User: My target is a bacterial sulfur carrier protein: MKLRINGEIREFENNLTNVSELLSALKINSRFVAVELNGKVIYKEDFDKTLIKEGDKVEVVSFVGGG

My starting design is a nanobody: QVQLQESGGGLVQAGGSLRLSCAASGRTDSLYIVGWFRQAPGKEREFVAAILLSIGTPYDADSVKGRFAISRDNAKNTVYLQMNSLKPEDTAVYYCAAIDKSLRSGIPVPFNYWGQGTQVTVSS

How does it sit on the target?

Expert: It gathers around the target's Phe63, which touches binder residues Ile33, Phe47, Ala50, Tyr59, Ile99, Pro108 and Phe111. The CDR2 loop also reaches the target's Val41 and Tyr43, while CDR3 lies along the strand carrying Val61 and Ser62. Salt bridges join binder Asp62 to target Arg31 and binder Arg104 to target Glu59.

Numbering runs sequentially along each chain and follows no antibody scheme. All structures and effects on binding here are computed, not measured.

User: What does Pro110 to Lys do in the binder?

Expert: Pro110, in CDR3, has no lasting contact with the target. The mutation is predicted to be tolerated, without gain, so the starting sequence remains the working design. Lysine finds no partner either, which probably explains the indifference.

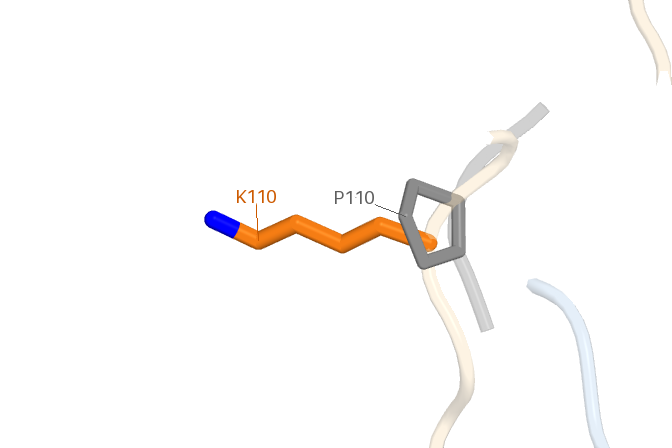
Pro110 to Lys, with the old side chain gray and the new one orange; target residues, blue in close-ups, are too distant to appear. The close-ups each come from a single predicted structure, whose polar contacts are dashed; a bond that most other predictions lack is treated as absent in the text.

User: What about Ile33 to Glu with Tyr59 to Trp?

Expert: Ile33 in CDR1 touches target Phe63. Tyr59 in CDR2 lies against target Phe32, Val33 and Phe63 and hydrogen bonds to the Val33 backbone. The calculation disfavors this mutant and gives it no reliable placement. A charge beside Phe63 could be costly, though the pair does not separate the two effects.

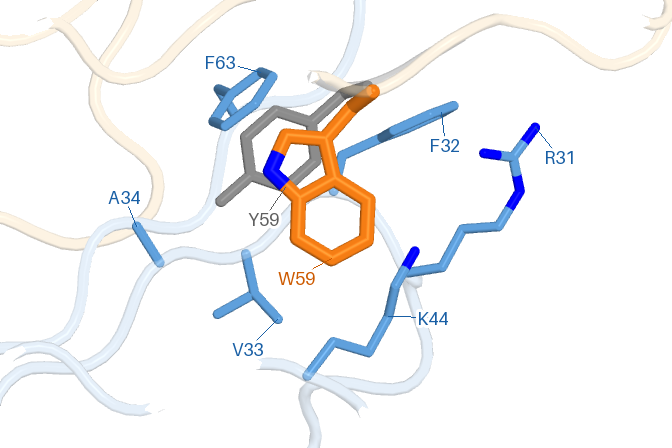
Tyr59 to Trp, overlaid on the working design's pose, near target Phe32, Val33 and Phe63.

User: And Ile33 to Leu?

Expert: This reshapes the same side chain against target Phe63. It is predicted to be neutral and is not kept. Leucine still meets the ring, suggesting that a similar hydrophobic group can serve, although binder Tyr32 loses its hydrogen bond to target Glu36.

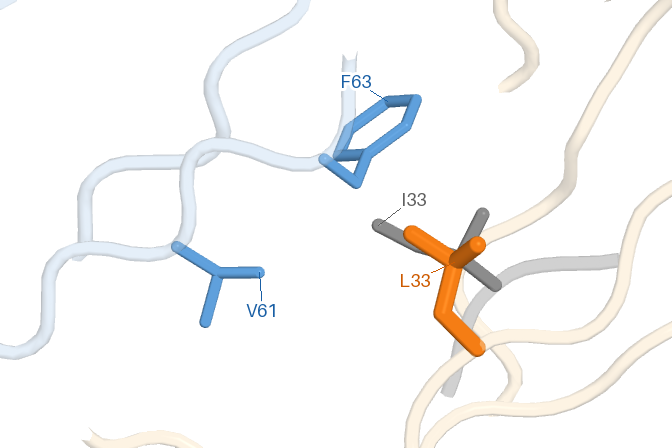
Ile33 to Leu beside target Val61 and Phe63.

User: How does Ile107 to Val fare with Phe111 to Pro?

Expert: Both are in CDR3, where Ile107 touches target Ile28 and Phe111 touches target Phe63. Together the mutations are predicted to destabilize the complex. No dependable pose emerges. Removing an aromatic ring and constraining the backbone with proline may both hurt, but the shorter valine could contribute.

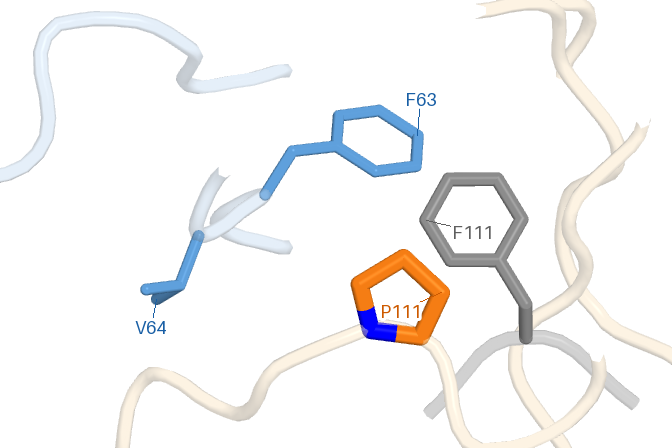
Phe111 to Pro near target Phe63 and Val64.

User: What if the only mutation is Phe111 to Asn?

Expert: That swaps the ring against target Phe63 for a small amide, and it is predicted to be damaging. The binder's position becomes uncertain, so new contacts cannot be read. Asparagine is probably a poor cover for the target's nonpolar ring.

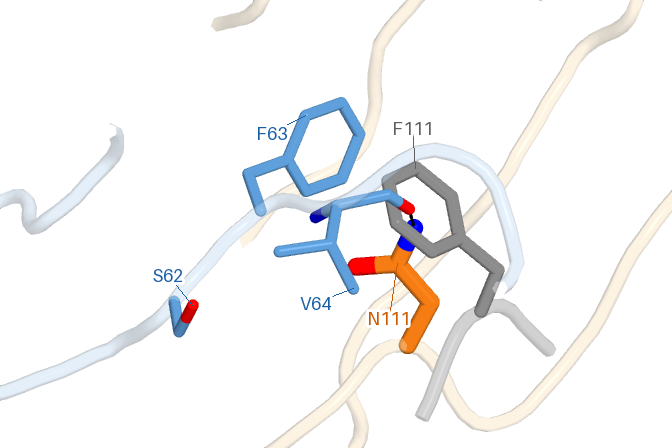
Phe111 to Asn with target Ser62, Phe63 and Val64.

User: What happens with Tyr32 to Phe and Pro108 to Thr?

Expert: Tyr32 in CDR1 hydrogen bonds to target Glu36 and rests on Val61, while Pro108 in CDR3 meets target Phe63. Predicted stability is about unchanged, and the working design stays.

The binder's new Phe32 loses that hydrogen bond but touches target Ala34 and Val61, and Thr108 only grazes target Ser62. Binder Ile107 gains contact with target Leu26 and a backbone hydrogen bond with Ser62, and the backbone of binder Pro58 bonds to target Lys44. Gains and losses may cancel.

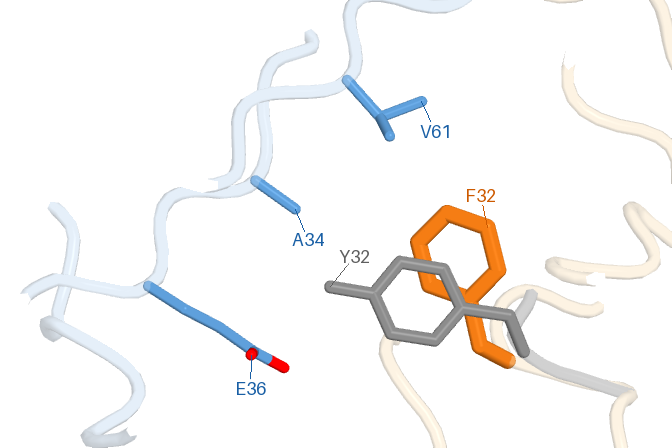
Tyr32 to Phe among target Ala34, Glu36 and Val61.

User: And Phe111 to Ser?

Expert: Here the ring touching target Phe63 gives way to a short hydroxyl side chain. The mutant is disfavored by the calculation and has no convincing pose. Taken with asparagine, this suggests that the position needs nonpolar bulk.

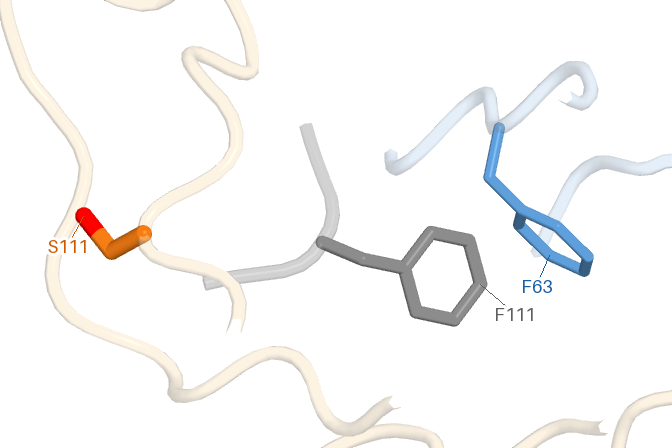
Phe111 to Ser, superimposed on the working design's pose, beside target Phe63.

User: What about Ala50 to Ile plus Leu52 to Gln?

Expert: In CDR2, Ala50 touches target Phe63 and Leu52 touches target Ala34. The pair is predicted to destabilize the complex, and its placement is unresolved. Isoleucine might crowd Phe63, or glutamine might suit the nonpolar patch poorly.

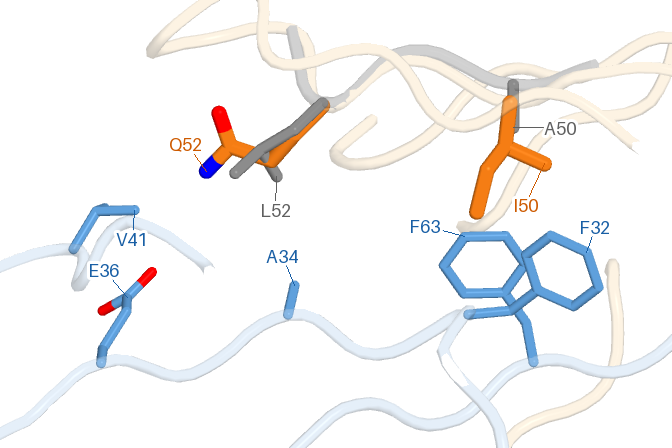
Ala50 to Ile and Leu52 to Gln, overlaid on the working design's pose, near target Ala34, Val41 and Phe63.

User: How about Tyr59 to Leu?

Expert: Tyr59 spans target Phe32, Val33 and Phe63 and bonds to the Val33 backbone. Leucine there is predicted to be damaging, with no trustworthy pose. It has neither a broad ring nor a hydrogen bond donor, so hydrophobicity alone seems insufficient.

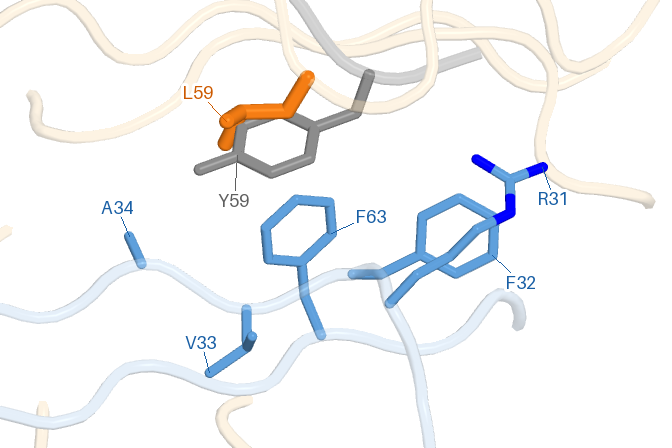
Tyr59 to Leu, placed on the working design's pose, with target Phe32, Val33 and Phe63.

User: What does Thr57 to Asp do alongside Tyr59 to Trp?

Expert: Thr57 in CDR2 has no steady partner, while Tyr59 sits against target Phe32, Val33 and Phe63. This mutant is predicted to stabilize the complex greatly and becomes the working design.

Asp57 lies against target Tyr43 and Lys44, forming a salt bridge with Lys44 and a hydrogen bond to its backbone. Trp59 touches target Phe32, Lys44 and Phe63 and bonds to the Arg31 backbone. Binder Leu52 also reaches target Val41, and the backbone of binder Pro58 bonds to Lys44. An acid and a larger ring plausibly cooperate around that lysine, though neither can be credited alone. Since tryptophan fits here, Glu33 looks the likelier problem in the earlier pairing.

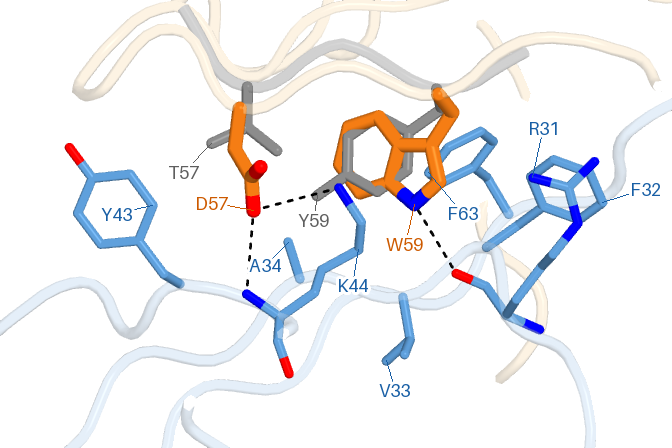
Thr57 to Asp and Tyr59 to Trp with target Arg31, Phe32, Tyr43, Lys44 and Phe63.

User: And Ser54 to Gln?

Expert: Ser54 in CDR2 only brushes target Val41. The mutation is predicted to be advantageous and is carried forward. Glutamine settles against Val41, probably because its longer side chain spans the gap.

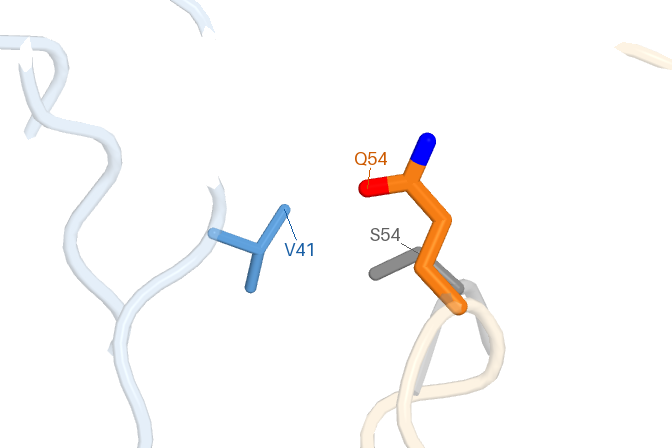
Ser54 to Gln beside target Val41.

User: What about Trp59 to Ile with Arg104 to Val?

Expert: Trp59 now touches target Phe32, Ala34, Lys44 and Phe63 and bonds to the Arg31 backbone. Arg104 in CDR3 pairs with target Glu59 and leans on Val61. The calculation strongly disfavors the mutant and cannot place it reliably. Losing the ring echoes the leucine result at position 59, and losing the positive charge may add to the cost.

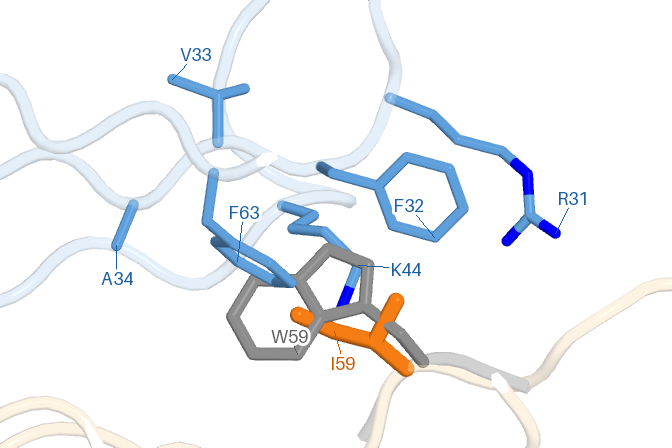
Trp59 to Ile, overlaid on the working design's pose, near target Arg31, Phe32, Lys44 and Phe63.

User: How do Ile99 to Ser and Pro108 to Ala fare?

Expert: Both CDR3 residues touch target Phe63, and Pro108 also meets target Val64. The combination is predicted to be severely damaging, leaving no clear pose. Shrinking both probably strips cover from Phe63. Pro108 was replaceable in an earlier pair, which casts suspicion on the loss of Ile99 without isolating it.

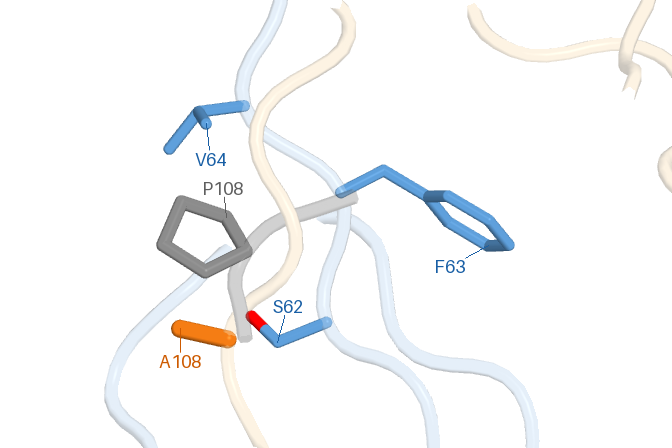
Pro108 to Ala near target Ser62, Phe63 and Val64.

User: And Asp57 to Lys with Val109 to Asn?

Expert: Asp57 touches target Tyr43 and holds Lys44 by its charge and backbone. Val109 in CDR3 rests on target Val61 and pairs backbones with Ser62. The mutant is predicted to destabilize the complex greatly.

Lys57 has no stable contact, and binder Gln54 and Ile55 leave target Val41, while binder Leu52 leaves target Ala34. Asn109 keeps valine's contacts and adds a hydrogen bond to the Ser62 backbone. The losses cluster in CDR2, so repulsion between Lys57 and target Lys44 is a plausible cause.

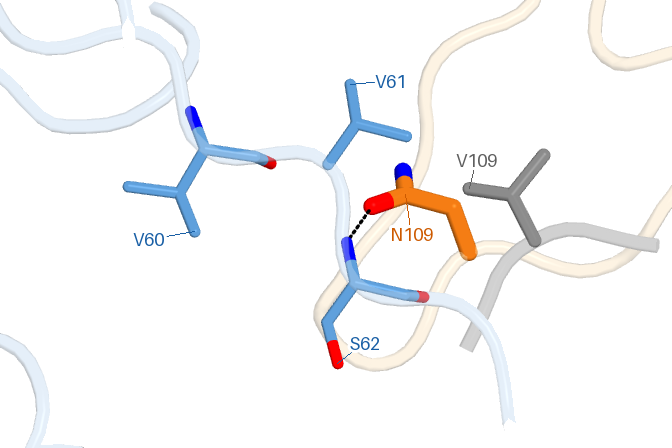
Val109 to Asn along target Val60, Val61 and Ser62.

User: What happens with Pro58 to Asp and Asn112 to Phe?

Expert: Pro58 in CDR2 bonds through its backbone to target Lys44, and Asn112 in CDR3 has no persistent contact. The pair is favored by the calculation, and both join the working design.

Asp58 keeps the backbone bond, and Phe112 finds no partner. Binder Arg104 gains a salt bridge to target Glu36, but binder Asp57 loses its bridge to Lys44, and binder Ile55 loses a backbone bond to target Tyr43. These mixed changes do not clearly explain the gain.

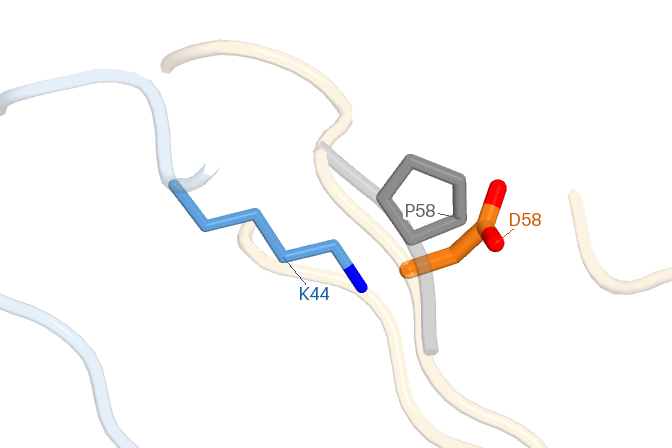
Pro58 to Asp beside target Lys44.

User: What about Val109 to Phe?

Expert: Val109 still touches target Val61 and shares a backbone hydrogen bond with Ser62. Phenylalanine is predicted to be tolerated but no better, so it is not adopted. It preserves both contacts, although binder Arg104 loses its hold on target Glu36 and Val61. Backbone pairing may leave some freedom in this side chain.

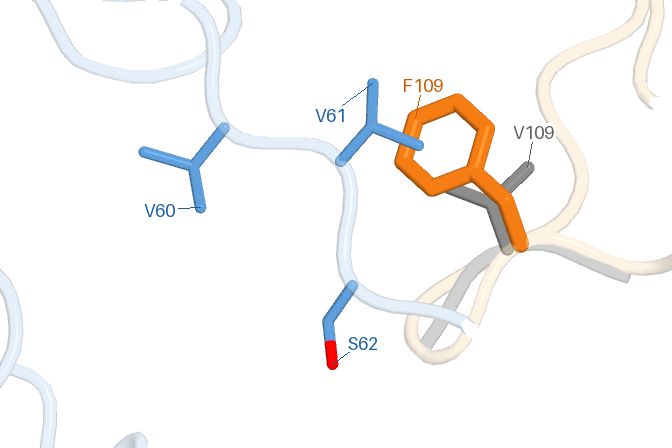
Val109 to Phe along target Val60, Val61 and Ser62.

User: How does Tyr32 to Met fare with Asp57 to Pro?

Expert: Tyr32 touches target Ala34 and Val61 and bonds to Glu36. Asp57 lies against target Tyr43 and Lys44 and bonds to the latter's backbone. The mutations are predicted to be highly damaging.

Met32 retains only Val61, and Pro57 only Tyr43. Binder Gln54 and Ile55 lose their packing against the target. New contacts elsewhere, such as binder Phe47 with target Gly66, apparently cannot offset the missing hydrogen bonds and looser CDR2.

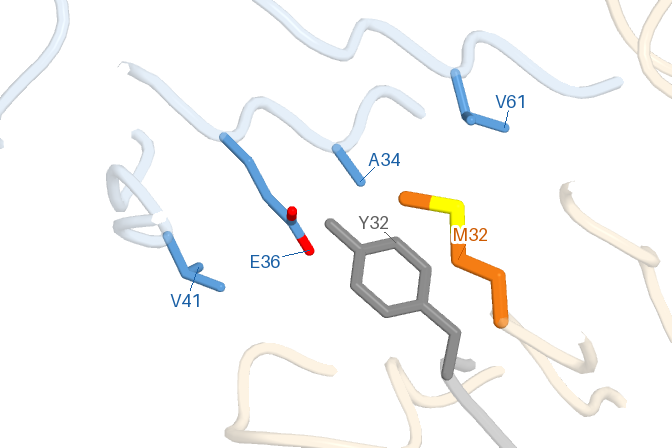
Tyr32 to Met among target Ala34, Glu36, Val41 and Val61.

User: And Gly106 to Gln?

Expert: Gly106 in CDR3 makes no consistent target contact. The mutation is predicted to stabilize the complex and is kept. Gln106 has no steady partner either, but binder Ser105 now touches target Asn6 and hydrogen bonds to Glu59, and binder Arg104 rests on target Glu36.

In exchange, binder Tyr32 leaves target Ala34, binder Lys101 loses a salt bridge to Glu36, and binder Val109 loses its backbone bond with target Ser62. The benefit may be indirect, with the loop shifting once its flexible glycine is replaced.

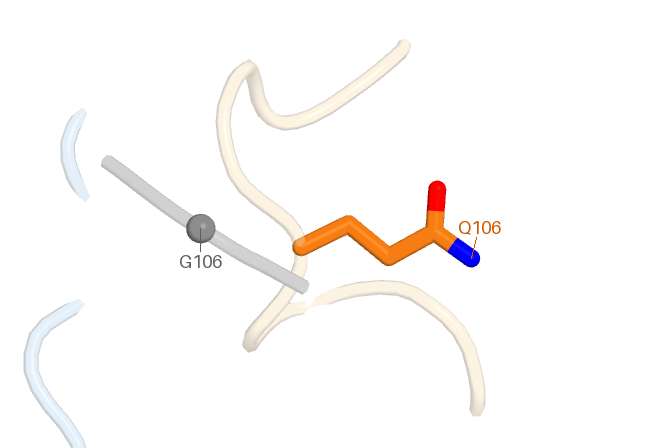
Gly106 to Gln, with no target residue near enough to draw.

User: Which design comes out best overall?

Expert: The calculation favors the current working design, by a wide margin over the start: QVQLQESGGGLVQAGGSLRLSCAASGRTDSLYIVGWFRQAPGKEREFVAAILLQIGDDWDADSVKGRFAISRDNAKNTVYLQMNSLKPEDTAVYYCAAIDKSLRSQIPVPFFYWGQGTQVTVSS

It carries Ser54 to Gln, Thr57 to Asp, Pro58 to Asp, Tyr59 to Trp, Gly106 to Gln and Asn112 to Phe, and its interface is predicted with confidence.

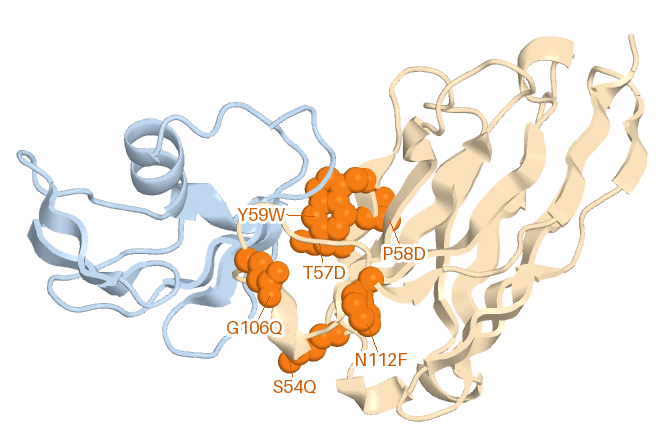
The whole final complex, with the target pale blue, the binder pale orange and the mutated side chains as orange spheres.

User: So what does this target want from a binder?

Expert: The predictions favor nonpolar cover for target Phe63, supplied by binder Ile33, Phe47, Trp59, Ile99 and Phe111. Position 33 accepts leucine too, while 111 appears to need bulk and 59 an aromatic ring, here one that also donates a hydrogen bond.

In CDR2, they favor glutamine at 54 reaching target Val41 and aspartate at 57 against target Tyr43 and Lys44, although its salt bridge seems dispensable. Polar partners complete the modelled interface: binder Tyr32 and Arg104 for target Glu36, binder Ser105 for target Glu59, and binder Asp62 for target Arg31.

The predictions argue against small polar residues at 111 and aliphatic ones at 59. Less directly, paired mutations warn against charge at 33, lysine or proline at 57, and crowding or thinning the side chains around target Phe63.